Q: What surface does the binder cover on this target, a Rid family hydrolase from Streptomyces?

Target: MAADRRRPAGTHAPPVTVRGWDLPACRRGDLAGQVAQALRNAAVGLAGAGASFADVLRLTFYVTQWSPEKIGDFMAGVEAVAEEIGLGIPMPPASLIGVDCLFEPDVLVEVEATAMVD

Starting nanobody, numbered sequentially along the chain: EVQLVESGGGLVQAGGSLRLSCAASGFTISGTSPYWYRQAPGKEREWVAAILRSGGTLYADSVKGRFTISRDNSKNTVYLQMNSLKPEDTAVYYCNVKKYRGLDVPDDYWGQGTQVTVSS

Modelled complex:
Amino acid sequence: MAADRRRPAGTHAPPVTVRGWDLPACRRGDLAGQVAQALRNAAVGLAGAGASFADVLRLTFYVTQWSPEKIGDFMAGVEAVAEEIGLGIPMPPASLIGVDCLFEPDVLVEVEATAMVD
Amino acid sequence: EVQLVESGGGLVQAGGSLRLSCAASGFTISGTSPYWYRQAPGKEREWVAAILRSGGTLYADSVKGRFTISRDNSKNTVYLQMNSLKPEDTAVYYCNVKKYRGLDVPDDYWGQGTQVTVSS
């Protein structure tokens, strides 16, 4: 190696944030399906930044038309994809925030994952 | 008291079919999202299928197209129809219901399991 690229003690790269939602061409109509796909897309984003769900410090979910009785459908989507993408159950610290709408009318959920990358 | 009782397991030849039942008592399944899991000897428990409160269904890739989850709310019972069974499907099958109070750890309810053995 031409140079040692070790970082000075106490220096860390800034956290990275990735977002995921179901793509228009493949969009599933139900909440559980969109949650699963949003998390898959977030996993792709994490991998592109050199991270995985093991590096995630917190999750934020934005869900349209939220009501508490939807929690079962939401979590079924999470359960369906968790092993595939390496997401632990229970999840990292997470918030779920109800919104009126997201960027496109058919998008029911958007996930934001904040990870610490070495 | 919440109880889940699985039945319908047994020995079946490869290519055969079985229908598992999960009878619930102490709560009403119509407001829940029941799951089926399975565990082969020496392996970790594996998610198989879910039926959503909204009526949709989700399946693990290994069973998609062969298994069908359904429920009969009048009988408070969840079903797993298993077709085109393979020796790899041999496992104890568990019915599971989760009661969520948010994103935290849910109250987790499990049946005792029913054995499915698929001979080649």

A: Mostly the target's helical stretch from Glu69 to Ala80, plus Ala32, the loop residues Pro90 and Met91, and a strand from Ala94 to Leu96. Structures and binding effects here come from assessing computer-generated interfaces, not from measurement.

Q: What does L103P do in the binder's CDR3?

A: It scores far below the start. Leu103 rests against the target's Phe74, Met91 and Ala94 to Leu96, while the proline variant has no reliable placement. Proline probably loses that hydrophobic reach and constrains the loop.

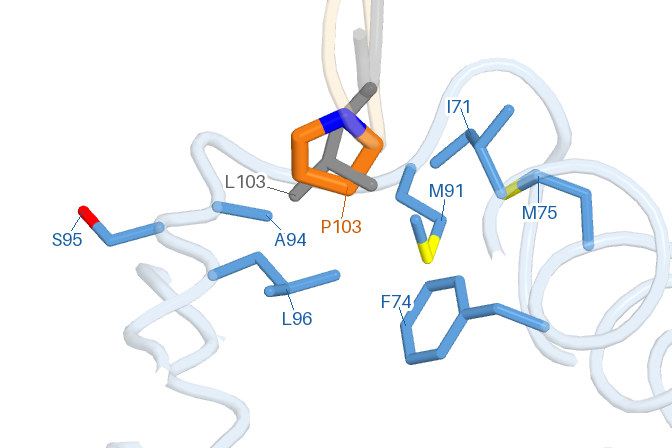
L103P near target Phe74, Met91 and Leu96, with the old side chain gray, the new one orange and target residues blue. Only one of the repeated predictions is pictured each time, with dashes for its possible hydrogen bonds; the discussion ignores those that don't recur across predictions.

Q: And Y35I, in CDR1?

A: That edit is computed to be unfavorable. Tyr35 touches the target's Ala76 and Glu79 and hydrogen-bonds to the Ala76 backbone. Isoleucine has no polar tip for such a bond, though its own contacts are uncertain.

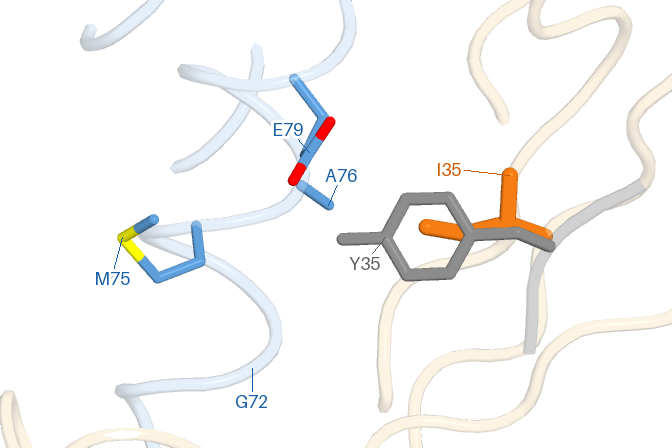
Y35I laid onto the earlier pose, beside target Ala76 and Glu79.

Q: What about L52V, in CDR2?

A: It comes out ahead in the prediction and becomes the best design so far. Leu52 touches the target's Ala32 and Asp73; valine keeps only Asp73, and the binder's Tyr37 loses its hydrogen bond to target Glu79. These losses don't explain the gain.

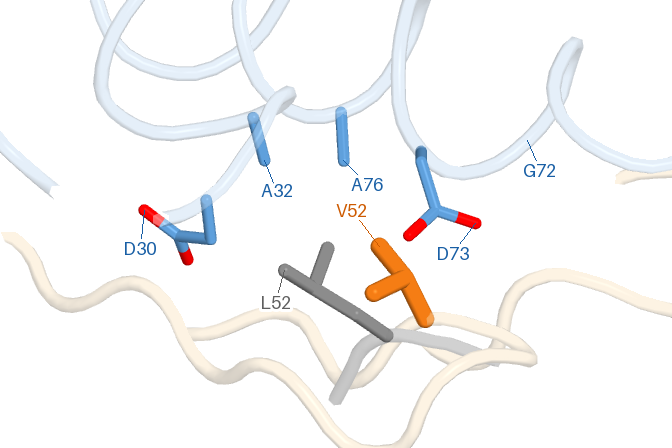
L52V near target Ala32 and Asp73.

Q: How does K98L fare in CDR3?

A: It ranks far lower. The binder's Lys98 lies against the target's Glu79, and with leucine no dependable arrangement emerges. Removing a positive charge beside that acid is a plausible cause.

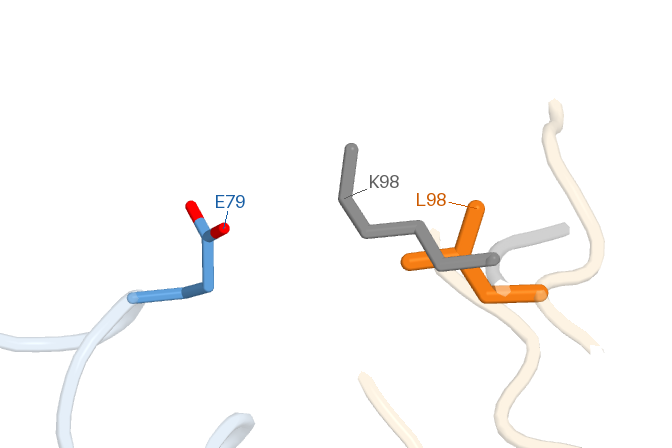
K98L laid onto the earlier pose, beside target Glu79.

Q: What happens with Y35K?

A: This step is predicted to boost binding, so it joins L52V. Tyr35 by now only leans on the target's Glu79, whereas lysine adds a salt bridge, the likely source of the gain. The binder's Tyr100 also gains contact with Glu79 and leaves target Gly72, while its Val105 leaves target Pro90.

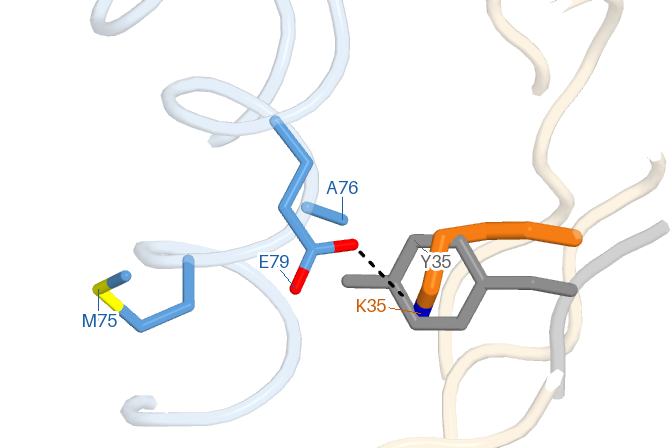
Y35K beside target Ala76 and Glu79.

Q: And V52T?

A: It scores level with the best design so far, and valine stays. Threonine, similar in shape but polar, keeps the contact with target Asp73 and hydrogen-bonds to target Asp30. The binder's Arg53 gains a salt bridge to Asp73, but its Ser54 loses a hydrogen bond there and its Tyr100 eases off target Glu79. These changes may cancel.

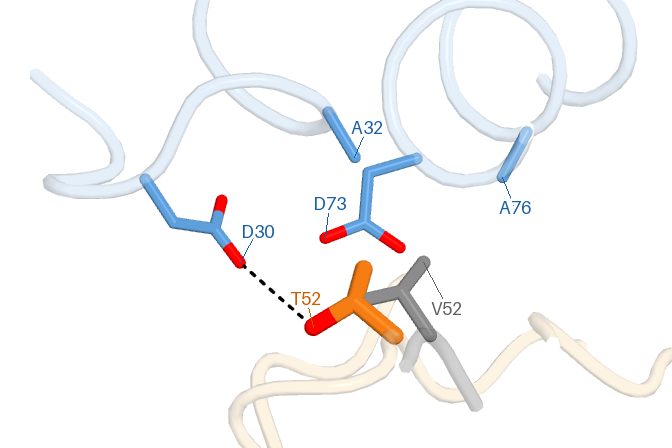
V52T near target Asp30 and Asp73.

Q: What does R53G do in CDR2?

A: The ranking hardly moves, and the edit is not kept. Arginine's contact with target Glu69 disappears, but the binder's backbone still hydrogen-bonds to target Asp73, which needs no side chain.

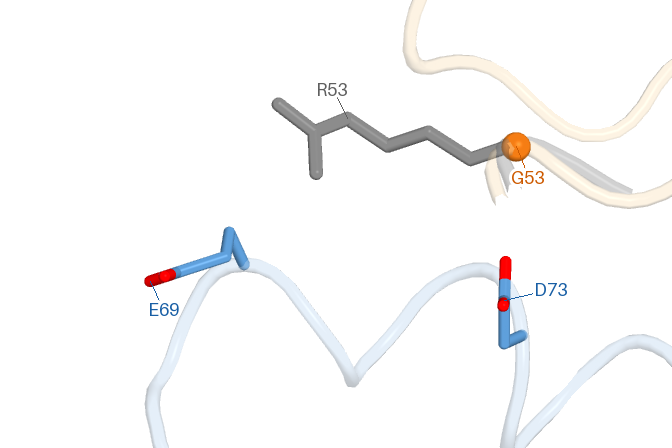
R53G near target Glu69 and Asp73.

Q: How about L103I?

A: It comes out behind in the prediction. Leucine sits against the target's Phe74 and Ala94 to Leu96, while isoleucine only grazes Leu96. The two are equally large, so branching nearer the backbone probably fits this patch less well.

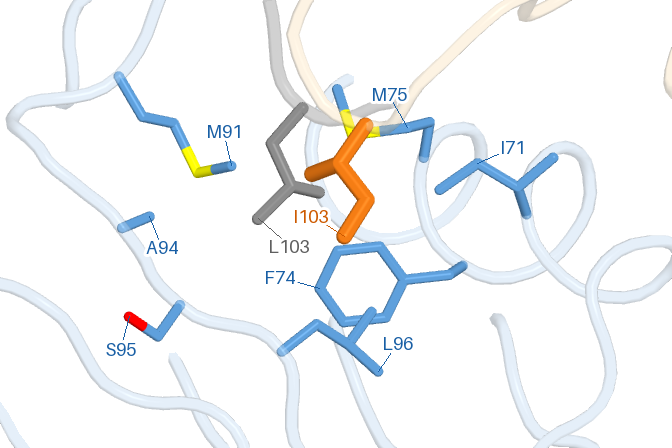
L103I near target Phe74, Ala94, Ser95 and Leu96.

Q: What follows from K35R?

A: It is predicted to diminish binding sharply. Arginine keeps the salt bridge to target Glu79, but rests on target Ala76 instead, and the binder's Tyr100 shifts from Glu79 toward target Gly72. Charge alone seems insufficient; the bulkier tip may disturb its neighbors.

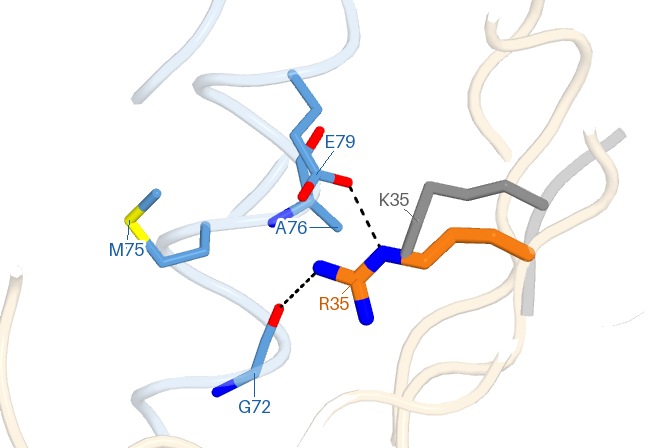
K35R near target Gly72, Ala76 and Glu79.

Q: And Y100F, in CDR3?

A: That ranks far lower. Both rings touch the target's Ile71 and Met75, but phenylalanine lacks the hydroxyl that bonds to target Glu79, and it leaves that residue. The binder's Leu103 also loses target Leu96. The hydroxyl may help seat the loop, a role that a new salt bridge from binder Lys98 to Glu79 apparently cannot fill.

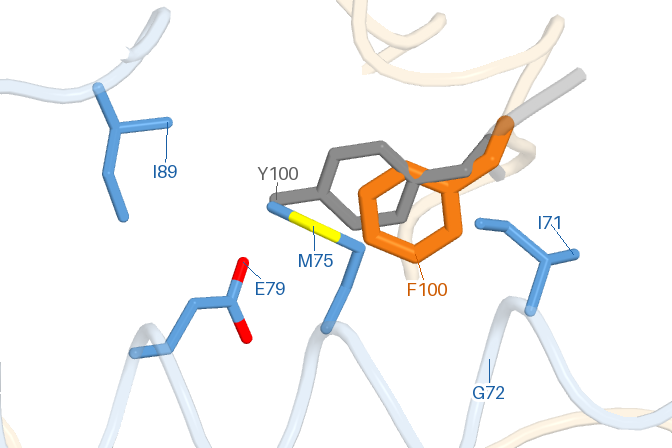
Y100F near target Ile71, Met75 and Glu79.

Q: What does L58Y do in CDR2?

A: It is computed to be strongly unfavorable. Leucine spans the target's Ala32 and Ala80. Tyrosine keeps Ala32 and hydrogen-bonds to target Asp30, but gives up Ala80, and the binder's Tyr100 packs less against target Glu79. The ring may be too large to settle between the alanines.

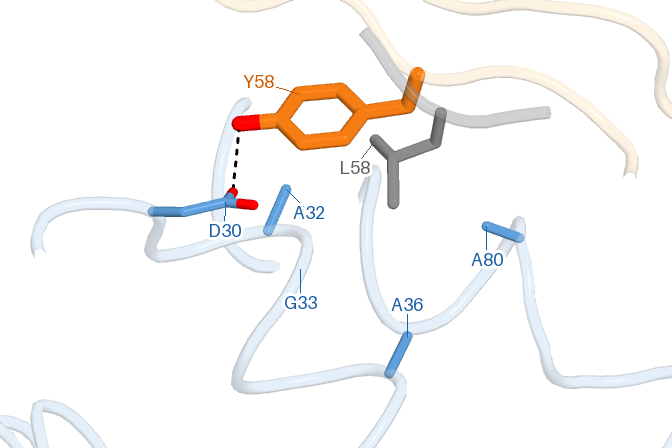
L58Y near target Asp30, Ala32 and Ala80.

Q: What about R53K?

A: The prediction is essentially unchanged, so arginine remains. Lysine preserves the charge and the backbone bond to target Asp73. It drops the contact with target Glu69, seemingly at little cost.

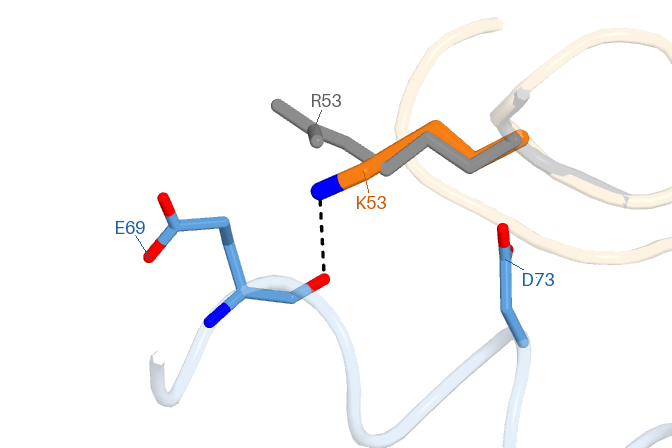
R53K near target Glu69 and Asp73.

Q: How does L103N fare?

A: It scores far below the best design so far. Leucine's fit against the target's Phe74 and neighboring strand gives way to an uncertain binding arrangement. Asparagine is close in size, but its polar amide probably suits this greasy patch poorly.

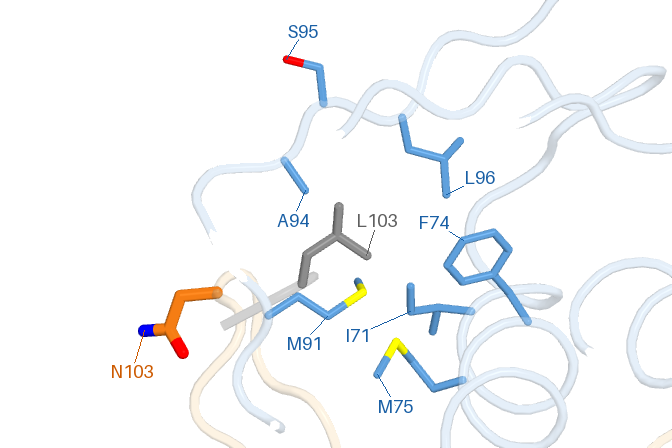
L103N laid onto the earlier pose, near target Phe74, Ala94 and Leu96.

Q: And S54A, in CDR2?

A: It ranks about the same and is not carried forward. Serine's hydroxyl bond to target Asp73 is lost, but alanine bonds to that residue through its backbone, which may compensate.

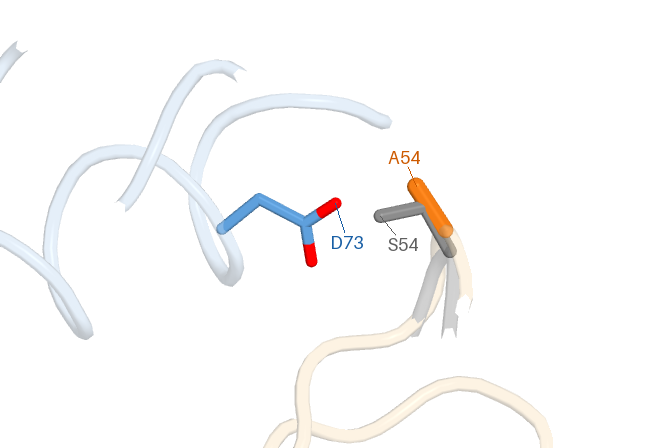
S54A beside target Asp73.

Q: What happens with R53S?

A: The computed result is a tie, leaving arginine in place. Serine loses target Glu69, keeps the backbone bond to target Asp73 and adds one from its side chain. As with glycine and lysine, the backbone appears to be what counts.

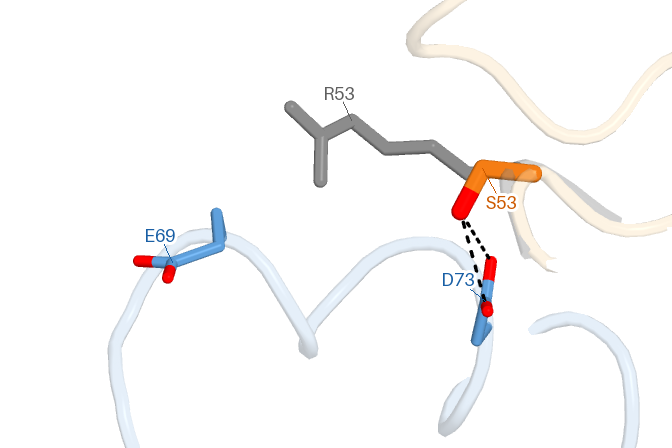
R53S near target Glu69 and Asp73.

Q: What does S33Q do in CDR1?

A: It scores above the best design so far and is kept. Serine hydrogen-bonds to the backbone of target Gly72. The longer glutamine instead lies along the target's Gly72, Asp73 and Ala76 and hydrogen-bonds to Asp73, while the binder's Lys35 gains contact with Ala76. Fuller coverage of the helix likely explains the gain.

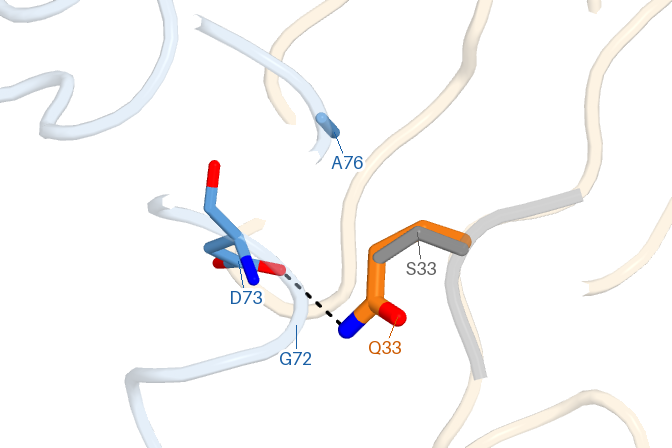
S33Q beside target Gly72, Asp73 and Ala76.

Q: Which design is best overall?

A: The one carrying L52V, Y35K and S33Q. It ranks far higher than the start, and its interface is predicted with confidence.

Final nanobody: EVQLVESGGGLVQAGGSLRLSCAASGFTISGTQPKWYRQAPGKEREWVAAIVRSGGTLYADSVKGRFTISRDNSKNTVYLQMNSLKPEDTAVYYCNVKKYRGLDVPDDYWGQGTQVTVSS

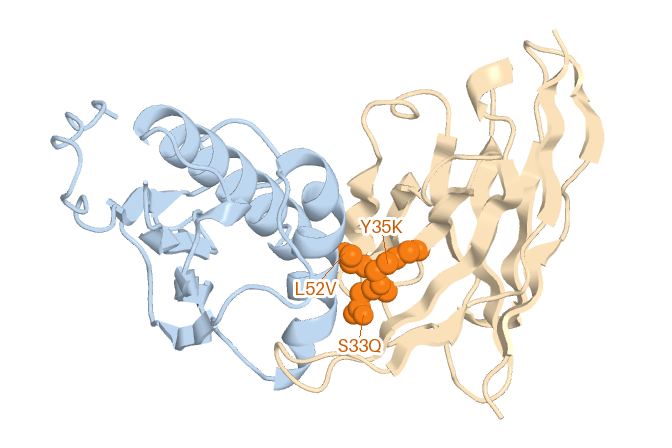
The final complex, with the target pale blue, the binder pale orange and side chains that differ from the start as orange spheres.

Q: What does this target want from a binder?

A: The predictions favor partners for the two acids on its helix. Target Glu79 suits the binder's Lys35 and Lys98, together with the hydroxyl of its Tyr100, whose ring covers target Ile71 and Met75. Target Asp73 takes hydrogen bonds from the binder's Gln33 and the backbone at positions 53 and 54, where the side chains tried matter little.

Elsewhere they favor well-fitted hydrophobic groups: binder Leu103 against the target's Phe74 and strand, and binder Leu58 between target Ala32 and Ala80. Binder position 52 prefers compact valine or threonine to leucine. The predictions argue against proline, isoleucine or asparagine at binder position 103, isoleucine or arginine at 35, leucine at 98, phenylalanine at 100 and tyrosine at 58.